The target was holo-[acyl-carrier-protein] synthase from Malacoplasma iowae, an enzyme that attaches a phosphopantetheine arm to acyl carrier protein.

Target sequence: MKYTCGVDIVLNDRFKTYDIKKVKFILTENEYLEYLKKDDLYKPIFLAGRWAAKEAIFKAISKSSNKTISKNIEIVNDNDGKPICTNINNVSVSISHEKKYTIAFAIYEHNN

Starting nanobody: EVQLVESGGGLVQAGGSLRLSCVASGITISSDVMAWYRQPPGNERDWVATIPDGSTSYADSVKGRFTVSRDNAKNTLYLQMNSLEPEDTATYYCWDITNNIWGQGTLVTVSS

A model of the two together, with the target as the first chain:
């Protein structure tokens, strides 16, 4: 059994200036529906969470050090509010917010 | 030098079947996390299926109709598409997430 991990940290303020076109570039349709439900003050923090989670997941899986594919990885919250990656199995992700920052950590479990 | 090449697309009537192939060269994909995505005309790329080693996950819109498999001897990923609907019309791409490589796509057109 083998694990790899990834971590990403971002400033929440990075996302305050994103217009709707940039938001939809990052988010899947399901994530965008969740984004719309957030208070305006929380919207940049939500974006930071999804961005950081997708980057952490990509780093846990990929050998490549270049570019992220933000829309190609989907994170939704379960009924307890925990982030779940819906389109890649064997991934666990956690998101934390503190002051100006959002951090995400991901573990990928290799089955062979 | 490293590339993924999709093939098997074409025109098919609704209710029909197609099998797409994604052949890798310059890398071995046998243990990689692979995925199929599709881009309908005039729309953004949508997730279809992901194959980590072990279990495969599918988008709700294709469950029960599409099956992903791989043939490690041929270094090839397959997408078997049954009961095709006009809404399945798209360019289909394979993605090696482990190496962060996309193919160039193969067009599937489903006519009613």
């Amino acid at each position: 059994m083998k694990y790899t991990c990834g971590v990403d940290i971002v400033l929440n303020d990075r996302f305050k200036t994103y217009d709707i076109k940039k938001v939809k570039f990052i988010l899947t349709e399901n994530e965008y529906l969740e984004y719309l439900k957030k208070d305006d003050l929380y919207k940049p923090i939500f974006l930071a969470g999804r961005w950081a989670a997708k980057e952490a997941i990509f780093k846990a899986i990929s050998k490549s050090s270049n570019k992220t594919i933000s829309k190609n990885i989907e994170i939704v919250n379960d009924n307890d509010g925990k982030p779940i990656c819906t389109n890649i199995n064997n991934v666990s992700v956690s998101i934390s917010h503190e002051k100006k920052y959002t951090i995400a950590f991901a573990i990928y479990e290799h089955n062979n | 030098e490293v590339q993924l090449v999709e093939s098997g697309g074409g025109l098919v009537q609704a209710g029909g079947s197609l099998r797409l192939s994604c052949v890798a060269s310059g890398i071995t994909i046998s243990s990689d996390v692979m995925a199929w995505y599709r881009q309908p005309p005039g729309n953004e790329r949508d997730w279809v299926a992901t194959i980590p080693d072990g279990s495969t996950s599918y988008a709700d819109s294709v469950k029960g109709r599409f099956t992903v498999s791989r043939d490690n001897a041929k270094n090839t990923l397959y997408l078997q598409m049954n009961s095709l609907e006009p809404e399945d019309t798209a360019t289909y791409y394979c993605w090696d997430i482990t190496n962060n490589i996309w193919g160039q796509g193969t067009l599937v057109t489903v006519s009613s």

Numbering runs sequentially along each chain, without an antibody scheme. The target's site combined helix residues F58 and I61, strand residue Y108 and polar loops around S62, N72 and N87. The nanobody's CDR1 lay against target I61 and Y108, its CDR2 along N87 to N89, and its CDR3 beside the helix, while its framework met target K71 and N72. All structures were predicted, and every binding outcome was computed from their interfaces rather than measured.

## Mutant 1

V33I+T98E+N100R was predicted to weaken binding greatly, leaving the starting design as the parent. Binder V33 had rested against target I61 and Y108, T98 had hydrogen-bonded through its backbone to target S62 and K63, and N100 had touched target F58. The mutant could not be placed reliably, so no single mutation could be blamed.

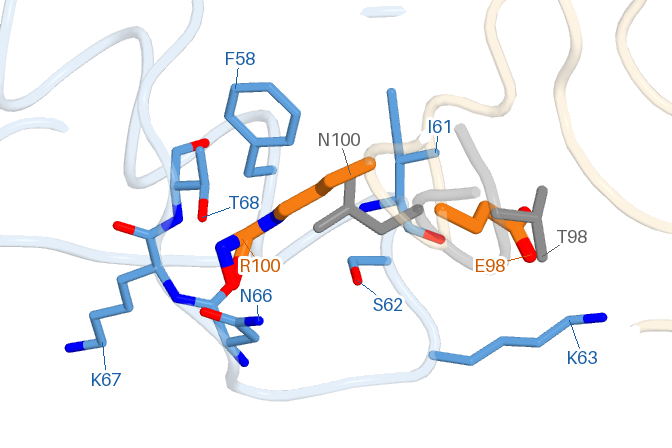
N100R and T98E are shown near target F58, S62 and K63, with old side chains gray, new ones orange and target residues blue. Throughout, dashed lines are the polar contacts of just the one model drawn; the text goes by what most predictions agree on, which may be fewer bonds.

## Mutant 2

D53S+S57K outperformed the parent in silico and replaced it. Both CDR2 positions had only grazed the target. Now S53 hydrogen-bonded to the backbone of target N111, while K57 bonded to the backbone of target C85 and T86 and lay along T86, N87 and N89. Lysine can reach carbonyls beyond a serine's range, although neither mutation was tested alone.

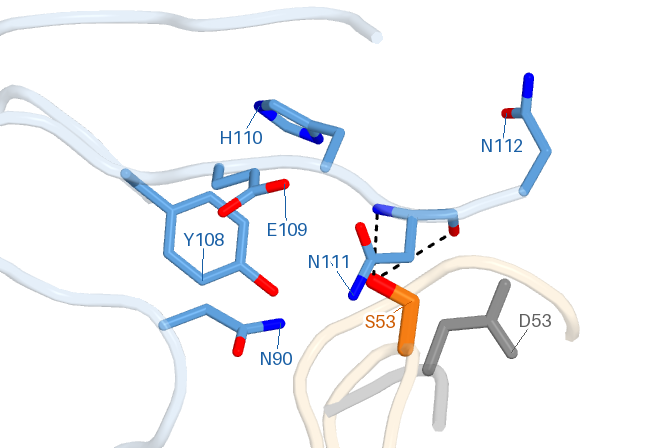
D53S is shown beside target N90, Y108 and N111.

## Mutant 3

With V33E+S53R+T56V, predicted affinity was far lower. No dependable complex emerged. Placing a carboxylate where V33 had met target I61 and Y108 was plausibly costly, but the mutant also replaced the serine bonded to target N111 and a threonine near target N89.

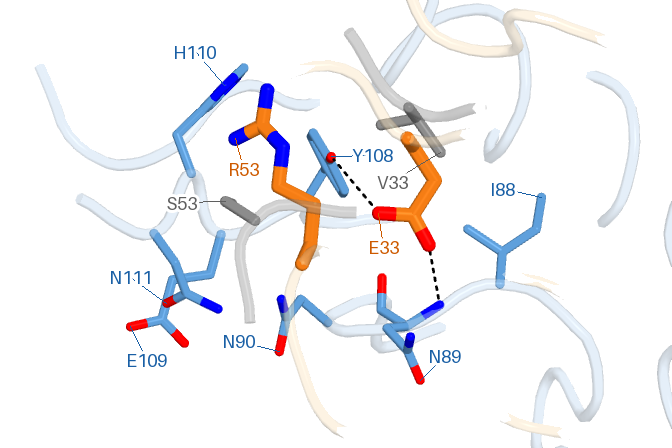
S53R and V33E appear with target I88, Y108 and N111.

## Mutant 4

V33L+P52M+G54Y was much less likely to bind, by the model. All three residues grew, including P52 and G54, which had made only glancing contact. Crowding near target Y108 and N111 was a possible cause, but the binding geometry was too uncertain to confirm it.

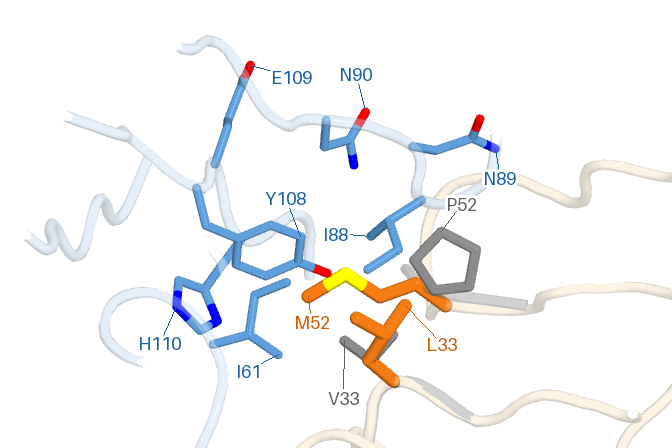
V33L and P52M are overlaid on the parent's pose near target I61, N89 and Y108.

## Mutant 5

K57Y underperformed in silico. The tyrosine lay against target T86 through N89 but lost lysine's hydrogen bonds to the backbone of target C85 and T86. This stretch apparently rewarded a flexible hydrogen-bond donor more than a broad aromatic surface.

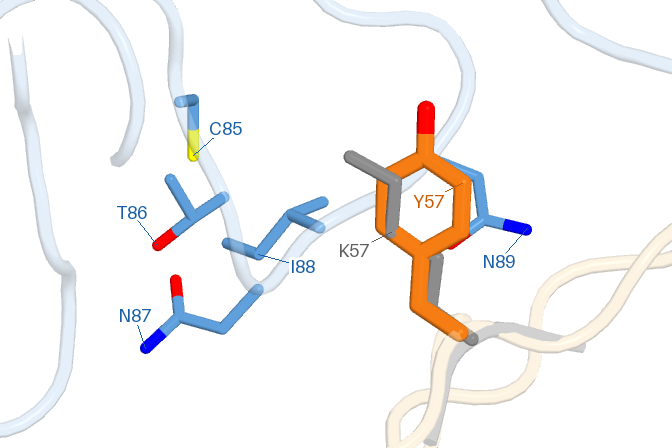
K57Y is shown along target C85 to N89.

## Mutant 6

P52I left predicted affinity essentially unchanged and was not kept. Proline had skimmed target N89 and Y108, whereas isoleucine settled against target N89 and N90. Hydrocarbon contact with these polar asparagines seemingly added little.

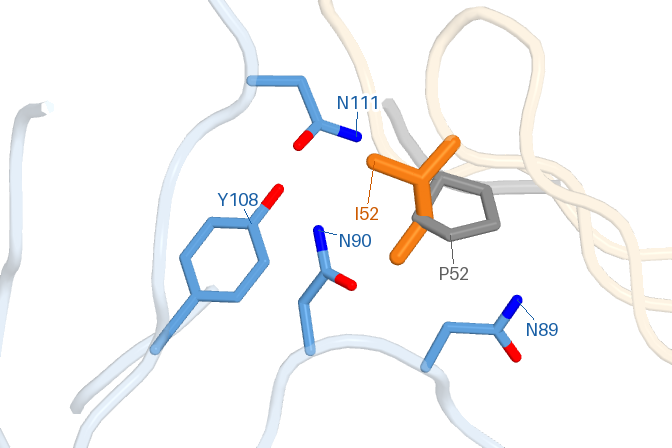
P52I appears beside target N89, N90 and Y108.

## Mutant 7

S55R+I97R+N100R was predicted to weaken binding sharply. In the parent, the S55 backbone bonded to target N89, while I97 and N100 covered target I61 and F58. Bulky, charged arginines may have suited that nonpolar patch poorly, though no trustworthy arrangement was obtained.

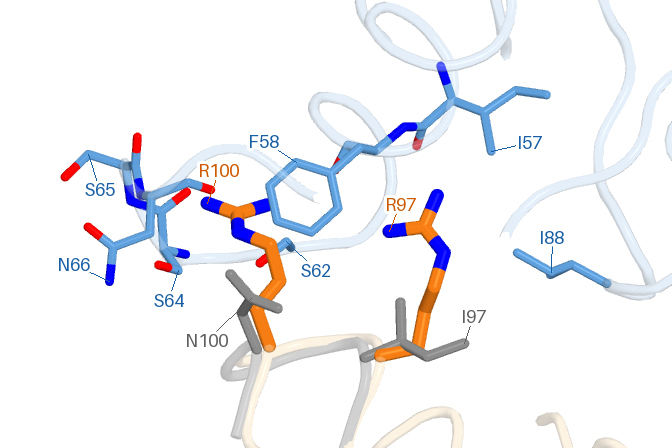
N100R and I97R are superimposed on the parent's pose near target F58, S62 and I88.

## Mutant 8

T50K alone made predicted affinity far lower. Threonine had hydrogen-bonded to the backbone of target N87 and nestled against I88, pairing its small polar and nonpolar groups with both. The lysine mutant had no reliable placement, suggesting that a long, charged side chain did not fit there.

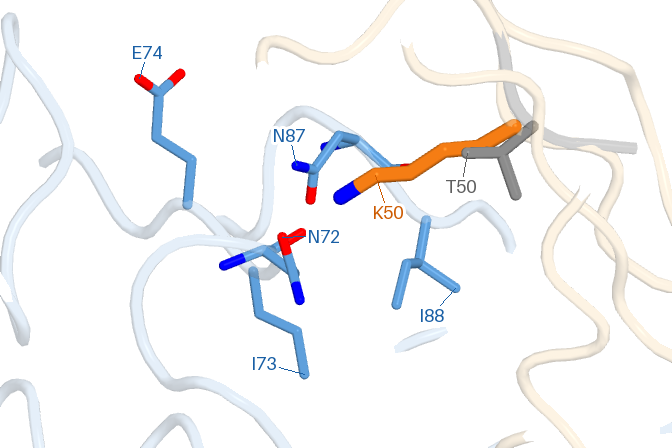
T50K is laid onto the parent's pose beside target N72, N87 and I88.

## Mutant 9

S53Q+W95L+N100R underperformed severely in silico. It replaced the serine bonded to target N111, the tryptophan resting on target N72, and the asparagine that touched target F58 and bonded to the N66 backbone. The new contacts remained unresolved, and the three effects could not be separated.

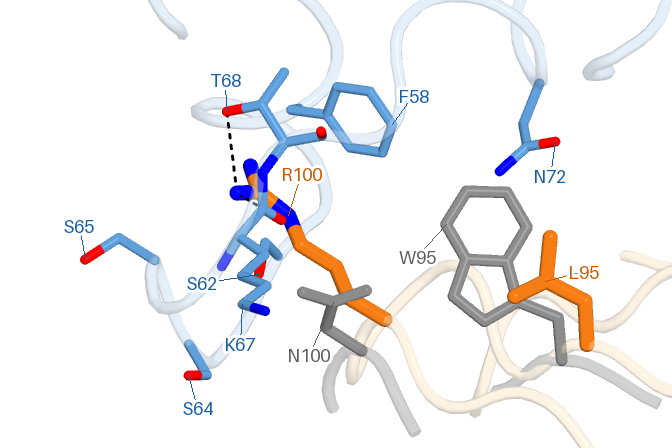
N100R and W95L are drawn with target F58, S64 and N72.

## Mutant 10

By the model, W95L+N100D was far less likely to bind. Again no credible complex formed. Removing the broad indole ring from target N72 was a suspect shared with the previous mutant, but binder N100 had changed both times.

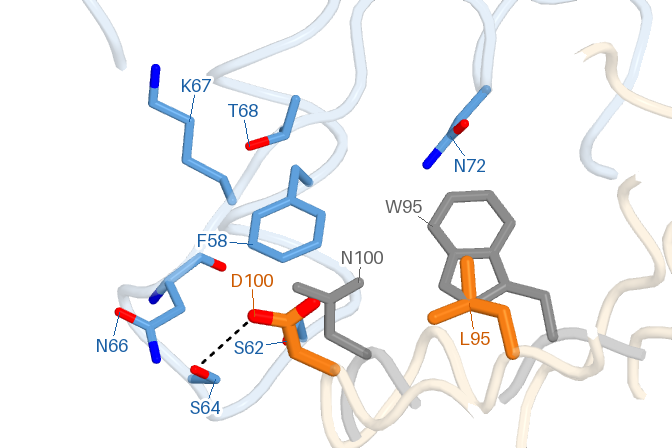
N100D and W95L are shown near target F58, N66 and N72.

## Mutant 11

P52G was predicted to strengthen binding, and this mutant became the parent. Like proline, glycine scarcely reached target N89 and Y108. The gains lay nearby, where the backbones of S53 and T56 formed new hydrogen bonds to target N111 and N89, respectively. Removing proline's constraint probably let CDR2 settle more closely.

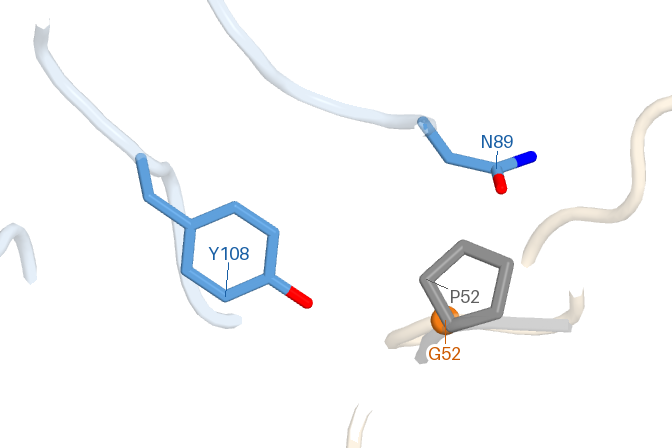
P52G appears with target N89 and Y108.

## Mutant 12

Predicted affinity was lower for N100S. Serine still touched target F58 but gave up asparagine's contact with target S64 and its hydrogen bond to the N66 backbone, presumably because it was too short. Farther away, binder S53 lost its backbone bond to target N90.

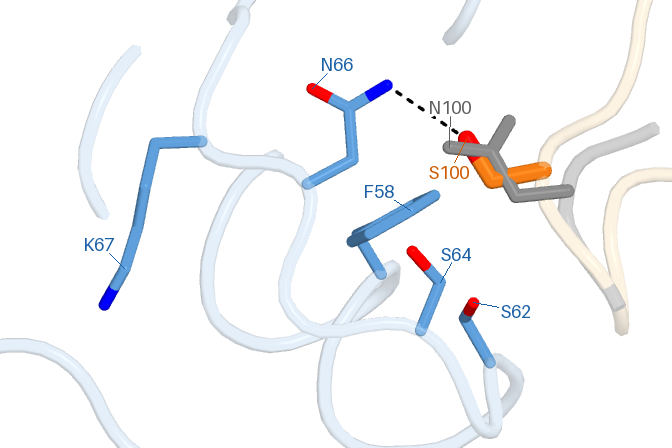
N100S is shown beside target F58, S64 and N66.

## Mutant 13

V33M underperformed the parent in silico. Methionine kept contact with target Y108 but exchanged I61 for I88 and N89. Meanwhile, binder S53 and T56 lost backbone hydrogen bonds to target N90, N111 and N89, suggesting that the longer side chain displaced CDR2.

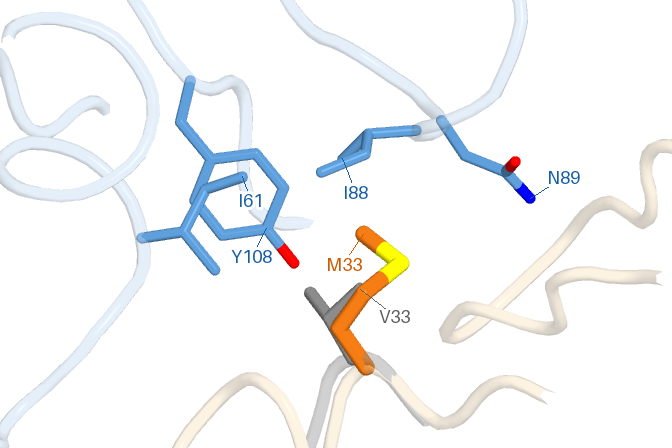
V33M is drawn among target I61, I88, N89 and Y108.

## Mutant 14

S53D+S55G+N99Q had higher predicted affinity and became the parent. Aspartate, restored at position 53, added packing and a side-chain hydrogen bond with target Y108, though the backbone bond to target N90 disappeared. G55 surrendered serine's bonds to target N89, but the G54 backbone bonded there instead. Binder Y37 and T50 gained contacts with target N87 and I88, while Q99 stayed peripheral. Aspartate may have fitted better in a glycine-rich loop, but its contribution was not isolated.

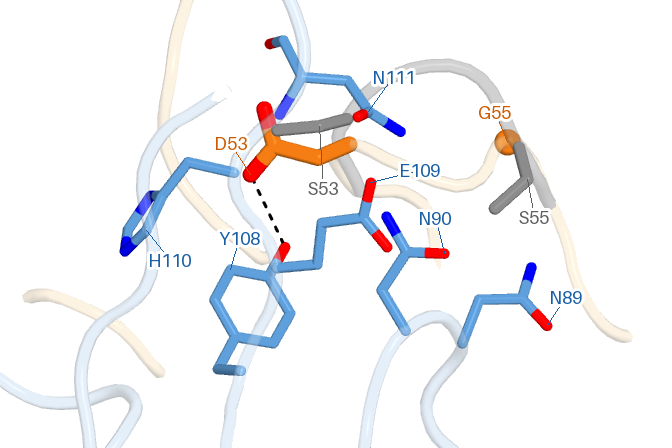
S53D and S55G are shown near target N89, Y108 and N111.

## Mutant 15

I97T+T98V made binding much less likely, by the model. I97 had lain against target I61 and I88, and the backbones of both mutated residues had bonded to the target's S62 loop. A smaller, polar threonine plausibly covered those isoleucines poorly, although the mutant's orientation was too uncertain to tell.

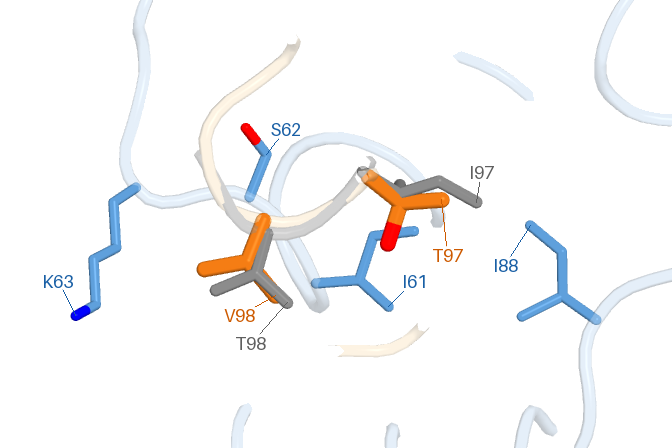
T98V and I97T appear with target I61, S62, K63 and I88.

## Mutant 16

D53S+G54T+K57S greatly underperformed in silico. S53 retained hydrogen bonds to target Y108 and N111 but lost aspartate's packing and its side-chain bond to Y108. T54 touched target N111 in place of glycine's bond to N89, and S57 no longer reached target T86. Framework contacts with target N87 and K71 also thinned, so the losses probably accumulated.

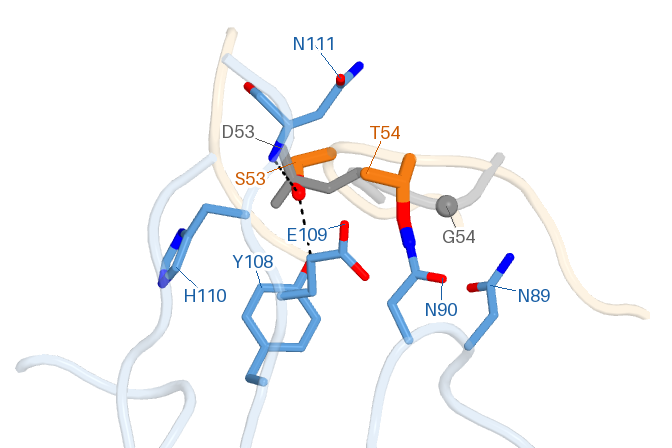
D53S and G54T are drawn beside target N89, Y108 and N111.

## Mutant 17

K57R+T98V+N100D was predicted to weaken binding. Arginine preserved lysine's contacts and added a hydrogen bond to target N89, while V98 and D100 kept their predecessors' partners. These local contacts did not explain the decline, but binder D53 lost its hold on target Y108, suggesting an indirect cost.

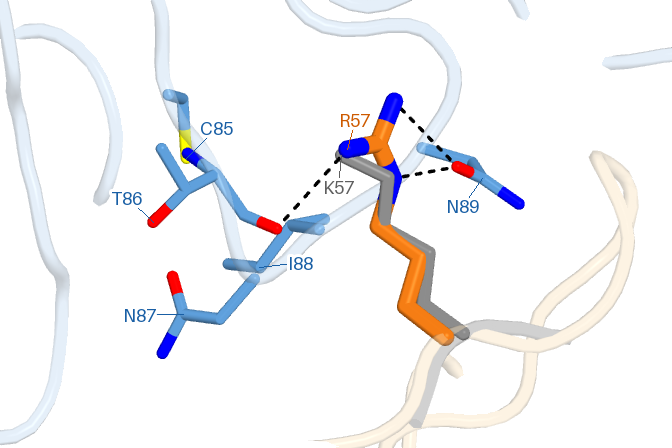
K57R is shown along target T86, N87 and N89.

## Mutant 18

For G52P+N100Y, predicted affinity was far lower. The model found no convincing placement. Proline may have stiffened CDR2 near target Y108 again, while tyrosine may have crowded the space where N100 met target F58 and S64.

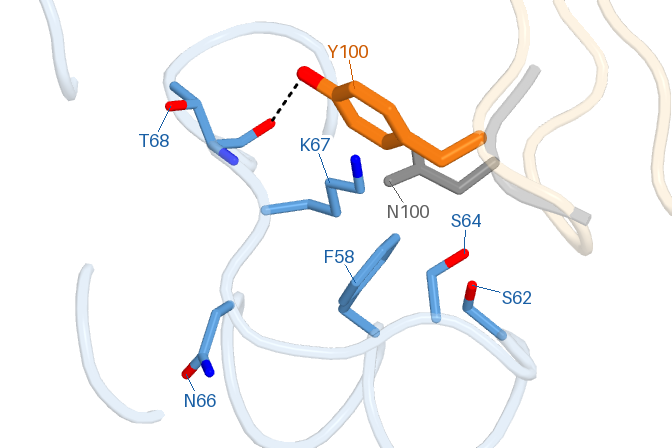
N100Y appears near target F58, S64 and N66.

## What the predictions favored

The best design was mutant 14, which differed from the start by P52G+S55G+S57K+N99Q. It far outperformed the starting nanobody in silico and had a confidently modelled interface.

Final sequence: EVQLVESGGGLVQAGGSLRLSCVASGITISSDVMAWYRQPPGNERDWVATIGDGGTKYADSVKGRFTVSRDNAKNTLYLQMNSLEPEDTATYYCWDITQNIWGQGTLVTVSS

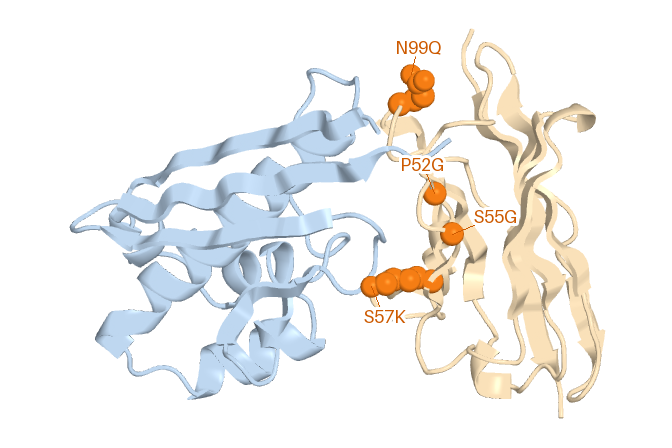
The final complex is shown with the target pale blue, the binder pale orange and side chains that differ from the start as orange spheres.

The predictions favored compact nonpolar contacts, with binder V33 and I97 covering target I61, I88 and Y108, and a small T50 bonding to the target N87 backbone. The T98 backbone held target S62 and K63, and asparagine was preferred to serine at position 100, beside target F58. Aromatic Y37, W95 and W102 surrounded target N72, W47 met target N87, and acidic E44 paired with target K71, although none of these was varied alone.

In CDR2, the predictions favored flexibility and hydrogen bonding: glycine at 52, lysine at 57 reaching the target T86 backbone and, alongside G54 and G55, aspartate at 53 engaging target Y108 and N111. They argued against methionine at 33, lysine at 50 and tyrosine at 57. Combined mutations also cautioned, less directly, against shrinking W95, putting polar or charged residues at 33 or 97, and adding bulk at 100.